Engineer: The target is a DUF5666 domain-containing protein from a marine sediment metagenome.

Target sequence: MGAIRKSVTKSITAENVFTDLIQVDKGDTGSISVSGTFVATVTLQRRLDGANWRDIESYTAQTEKDFEVGEGSEIRLGVKTGDYTSGTVEARLGI

Starting nanobody, numbered sequentially along the chain: DVQLVESGGGLVQPGGSLRLSCAASGDVERIIFSGWYRQAPGKQRELVATITHGGTIDYADSVKGRFTISRDNAKNTVYLQMNSLRPEDTAVYYCNAFFLKEKDRLKEYWGQGTLVTVSS

Analyst: All structures and binding effects discussed here are predicted by computation, and none is a laboratory measurement.

Engineer: What happens with F to I at position 99 and L to I at position 100, in the binder's CDR3?

Analyst: The pair is favored by the calculation and becomes the parent sequence, the design that new edits build on. Position 99 has no stable contact with the target before or after. Position 100 only grazes target K65, and as isoleucine also grazes E57. Elsewhere, binder L47 and L106 stop resting against target R54 and E57, respectively. These contacts don't explain the gain, and neither edit can be credited alone.

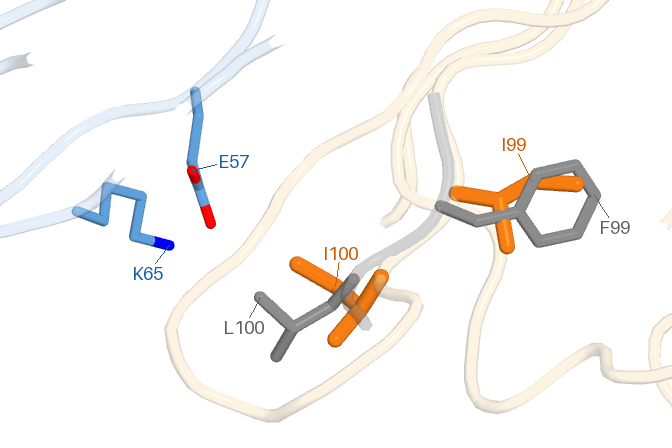
F to I at position 99 and L to I at position 100 near target E57 and K65, with old side chains gray, new ones orange and target residues blue. Each close-up shows one of several predicted models, with close polar atoms joined by dashes; the text goes by what most predictions agree on, which may be fewer bonds.

Engineer: How about E to D at position 108, also in CDR3?

Analyst: The calculation strongly disfavors it, so E108 stays. The glutamate forms a salt bridge with target R46, pairs its backbone with E68, lies against V69 and G70, and hydrogen-bonds to the backbone of G70. Aspartate, one carbon shorter, keeps all of this and adds backbone pairing with G70, while binder Y37 and N96 gain hydrogen bonds to target R46. The contacts offer no clear reason for the drop.

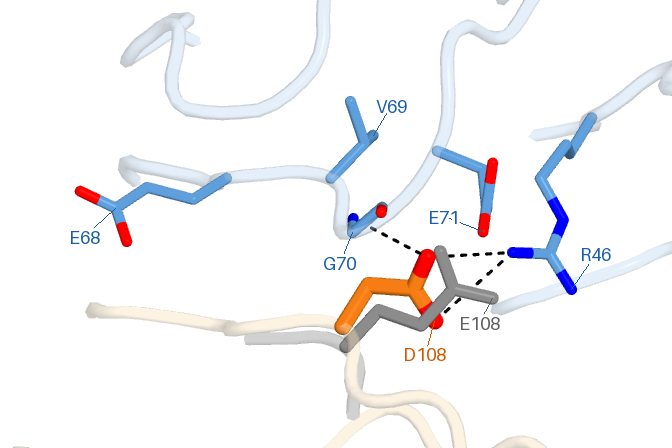
E to D at position 108, with target R46, E68, V69, G70 and E71.

Engineer: And F to M at position 98?

Analyst: This variant is heavily disfavored and is set aside. In the parent sequence, this CDR3 phenylalanine sits against target R46, I56 and V69. With methionine, no reliable binding arrangement is predicted. A flat, rigid ring may cover that patch in a way a flexible chain cannot.

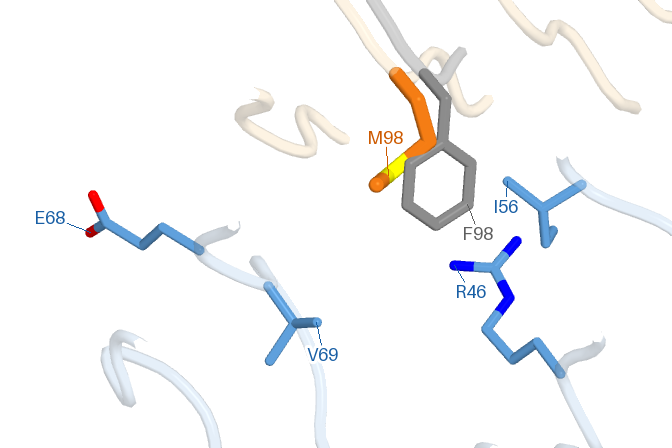
F to M at position 98, beside target R46, I56, E68 and V69.

Engineer: What about K to H at position 103 together with R to Q at position 105?

Analyst: The calculation is essentially indifferent, and the parent sequence stands. In CDR3, K103 only brushes target K65, and histidine makes no lasting contact. Position 105 skims target D66 as either arginine or glutamine. Binder F33 picks up a contact with target D55. Both edited side chains are peripheral here, which probably makes their positive charges dispensable.

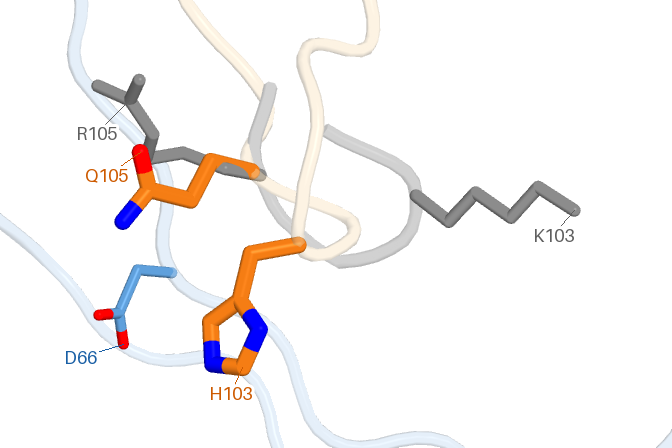
K to H at position 103 and R to Q at position 105, with target D66.

Engineer: Suppose the edit is F to L at position 98.

Analyst: Leucine is strongly disfavored by the calculation, and F98 remains. Where the ring met target R46, I56 and V69, the model now cannot place the binder with confidence. Leucine and methionine are both hydrophobic, so that property alone seems insufficient. The patch appears to need the size or aromatic face of phenylalanine.

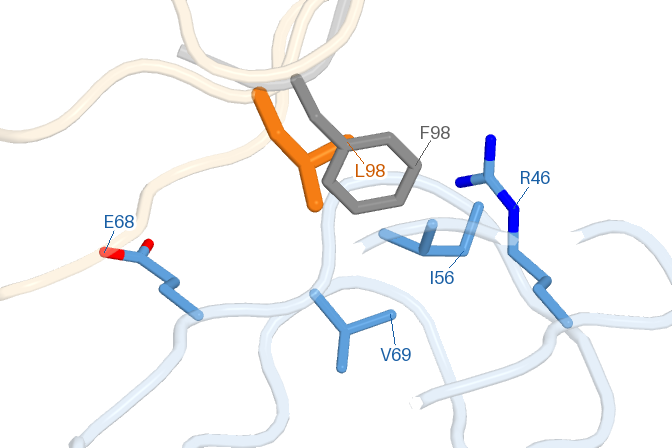
F to L at position 98, beside target R46, I56, E68 and V69.

Engineer: What does D to K at position 58, in CDR2, do?

Analyst: It is disfavored by a wide margin and is not kept. Binder D58 forms a salt bridge with target R54, whereas lysine puts a positive charge beside that arginine. New contacts appear elsewhere, including binder L106 against target K65, but they apparently cannot make up for the lost attraction.

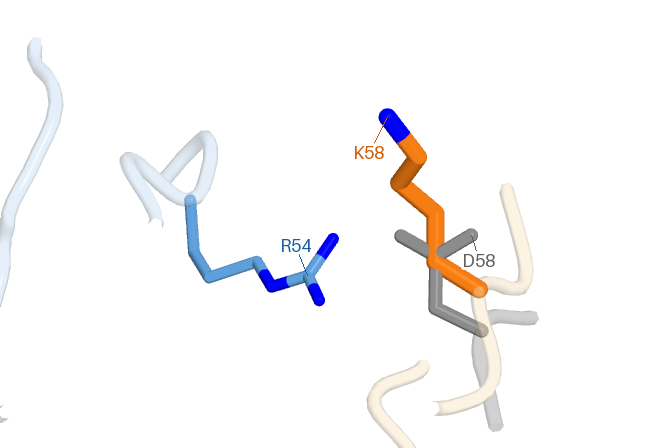
D to K at position 58, next to target R54.

Engineer: And D to G at position 104, in CDR3?

Analyst: That is neither favored nor disfavored, so the parent sequence keeps D104. The aspartate's backbone hydrogen-bonds to the backbone of target D66, while glycine merely grazes target K65. Binder F33 again gains a contact with target D55. Neither that backbone link nor the acidic side chain seems essential in this setting.

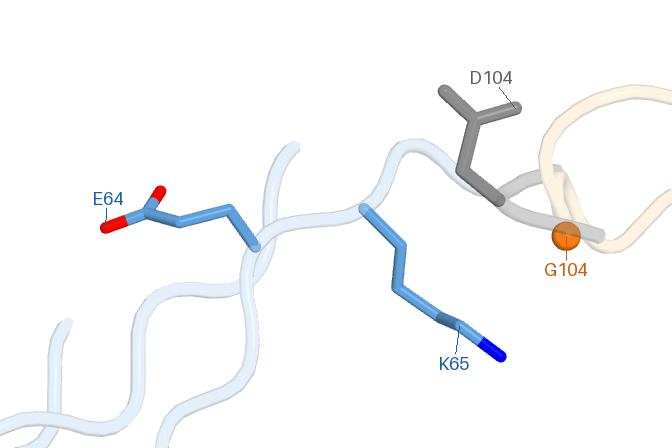
D to G at position 104, near target E64 and K65.

Engineer: How does L to I at position 106 fare alongside E to R at position 108?

Analyst: The calculation disfavors the combination sharply, and both edits are dropped. Binder L106 lies against target F67 and pairs its backbone with D66 and E68, so CDR3 runs along a target strand. The variant has no dependable predicted pose. Arginine would face target R46 with a like charge, and isoleucine branches closer to the backbone than leucine does. Either could be responsible.

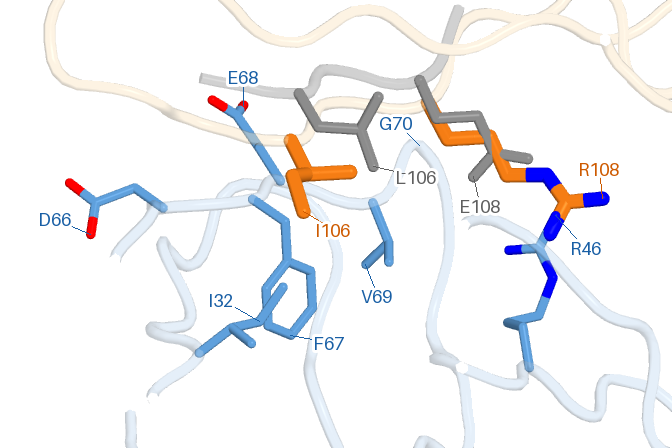
L to I at position 106 and E to R at position 108, laid onto the parent sequence's pose, with target residues including R46, D66, F67 and E68.

Engineer: What about I to Q at position 32, in CDR1?

Analyst: Glutamine is favored by the calculation, and this variant becomes the parent sequence. Isoleucine simply rests against target E57. Glutamine keeps that contact and adds a hydrogen bond to E57, and its amide plausibly suits this polar spot better than a hydrocarbon does. Elsewhere, binder D104 gains a salt bridge with target K65 and binder L47 returns to target R54, while binder Y37 leaves target L48.

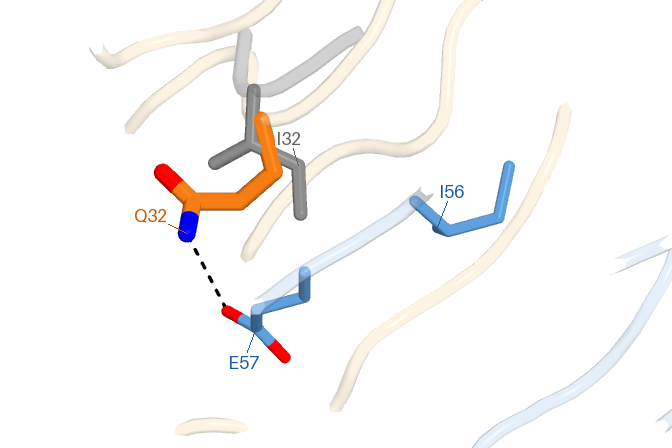
I to Q at position 32, with target I56 and E57.

Engineer: With Q32 in place, what comes of E to D at position 108?

Analyst: It is again strongly disfavored, and E108 is retained. This time the model finds no trustworthy pose to replace the one in which glutamate meets target R46 and residues E68 to G70. The charge is unchanged, so the shorter reach may matter in this background, though there are no new contacts to confirm that.

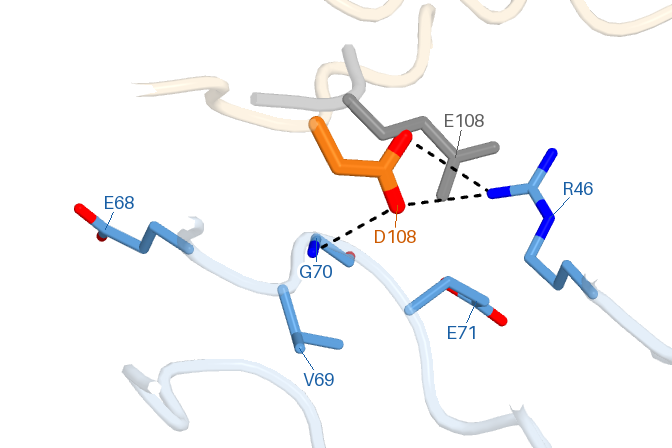
E to D at position 108 in the binder carrying Q32, with target R46 and E68 to E71.

Engineer: And D to R at position 58?

Analyst: The calculation strongly disfavors arginine, leaving D58 in place. The salt bridge with target R54 disappears, and the new side chain finds no stable partner, although binder Y37 regains target L48. Lysine and arginine both remove that bridge, which suggests that R54 is best met by an acid.

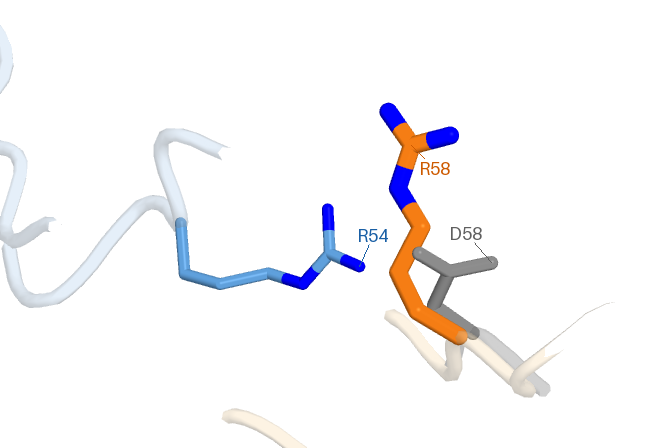
D to R at position 58, next to target R54.

Engineer: What happens with L to N at position 106?

Analyst: That edit is heavily disfavored, so the leucine stays. Its contact with target F67 and backbone pairing with D66 and E68 give way to a complex that cannot be confidently modelled. Asparagine could in principle make the same backbone bonds, so the likely problem is putting a small polar group where leucine meets an aromatic residue.

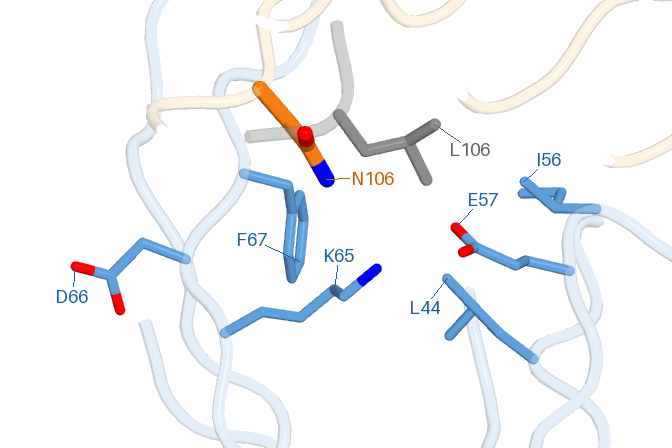
L to N at position 106, among target L44, I56, E57, K65, D66 and F67.

Engineer: How about Q to L at position 32?

Analyst: Leucine is disfavored by a large margin, and Q32 is kept. It still touches target E57 but cannot hydrogen-bond to it, and binder Y37 returning to target L48 does not compensate. Both isoleucine and leucine fare worse than glutamine, which suggests that a bulky hydrophobic group is a poor neighbor for this acid.

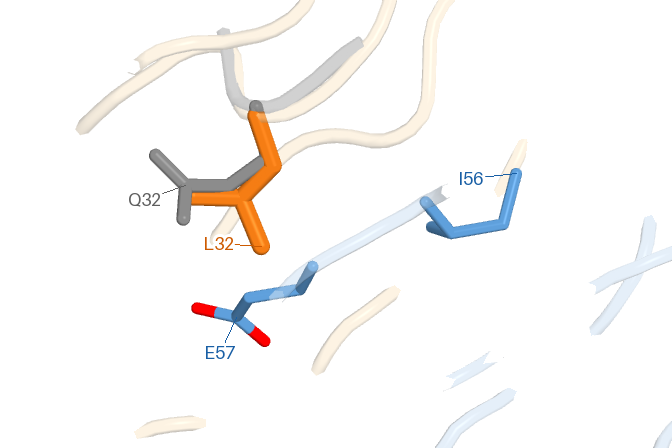
Q to L at position 32, with target I56 and E57.

Engineer: What about S to A at position 34, in CDR1?

Analyst: The calculation favors it, making this the new parent sequence. Neither serine nor alanine holds a contact with the target, but the surroundings shift. Binder Q32 now hydrogen-bonds to the backbone of target I56 instead of to E57, and binder Y37 meets target L48. Binder L47 leaves target R54, binder L106 loses its backbone link to target D66, and binder D104 comes near the like-charged target E57. These mixed changes don't explain the gain, which may arise indirectly from packing within the nanobody.

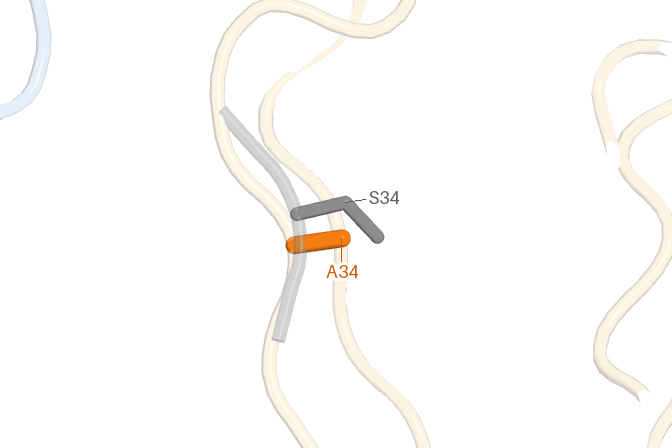
S to A at position 34, with no target residue close enough to be drawn.

Engineer: And Q to A at position 32 combined with E to D at position 108?

Analyst: The calculation shows no real preference, so the parent sequence is unchanged. Alanine still touches target E57 but loses the hydrogen bond to the I56 backbone. Aspartate keeps the glutamate's contacts, including the bridge to target R46. Binder R30 gains a salt bridge with target E57, and binder Y37 a hydrogen bond to target R46. The penalty for D108 thus appears to depend on context, but we cannot tell whether A32, the inherited A34 or both offset it.

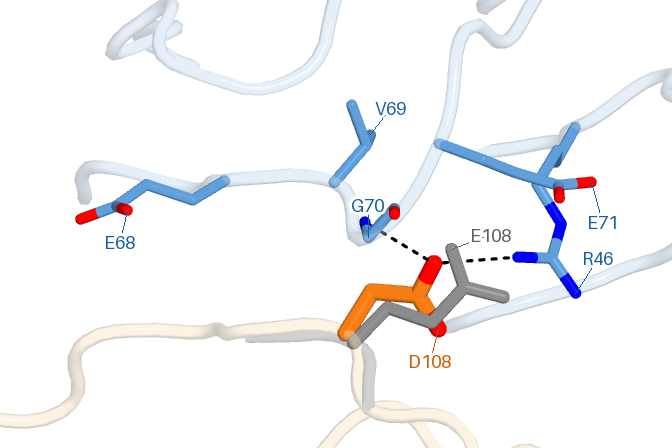
E to D at position 108 in the variant that also carries A32, with target R46 and E68 to E71.

Engineer: What about D to P at position 104 with L to E at position 106?

Analyst: Together they are strongly disfavored by the calculation, and neither is adopted. In the parent sequence, binder D104 makes a salt bridge and a backbone hydrogen bond with target K65, while binder L106 contacts target F67 and pairs with E68. The variant yields no convincing pose. Proline restricts the backbone, and glutamate puts a charge against an aromatic residue. The second would fit the asparagine result, but the edits cannot be separated.

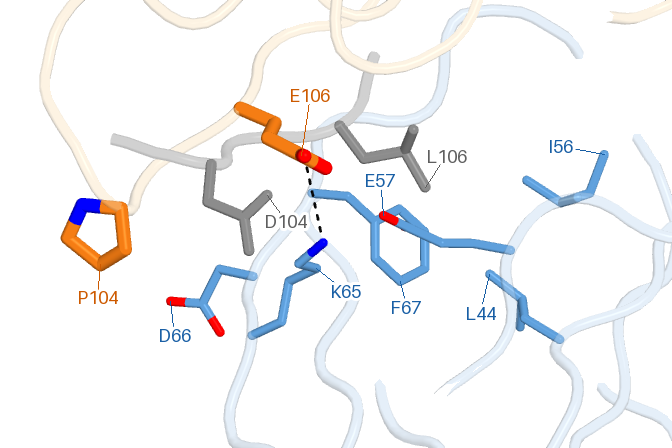
D to P at position 104 and L to E at position 106, among target L44, I56, E57, K65, D66 and F67.

Engineer: Which design comes out best overall?

Analyst: The one carrying I to Q at position 32, S to A at position 34, F to I at position 99 and L to I at position 100. The calculation strongly favors it over the start, and its predicted interface is confident.

Final sequence: DVQLVESGGGLVQPGGSLRLSCAASGDVERIQFAGWYRQAPGKQRELVATITHGGTIDYADSVKGRFTISRDNAKNTVYLQMNSLRPEDTAVYYCNAFIIKEKDRLKEYWGQGTLVTVSS

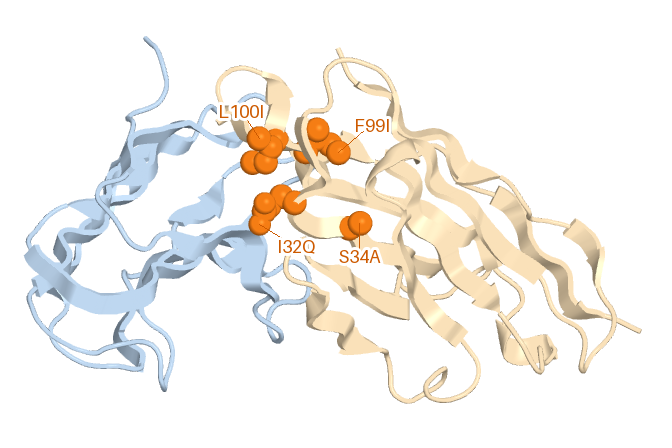
The whole final complex, with the target pale blue, the binder pale orange and side chains that differ from the start as orange spheres.

Engineer: So what does this target want from a binder?

Analyst: The predictions favor a CDR3 that pairs its backbone with the target strand at E68. They favor an aromatic F98 over target R46, I56 and V69, a hydrophobic L106 against target F67, and an acid at position 108 facing target R46, with glutamate more dependable than aspartate.

Outside CDR3, they favor an acidic D58 opposite target R54, a polar Q32 beside target I56 and E57, and a small alanine at position 34. Binder F33, Y37, R45, K107 and W110 complete the modelled interface, with R45 bridging to target E71 and K107 to target E68, though no variant tests them. Binder positions 103 to 105 tolerate some change, and isoleucines at 99 and 100 are favored as a pair.

The predictions argue against a positive charge at position 58, methionine or leucine at 98, a polar side chain at 106 and a bulky hydrophobic one at 32. Arginine at 108 and proline at 104 are also suspect, although each appears only alongside another edit.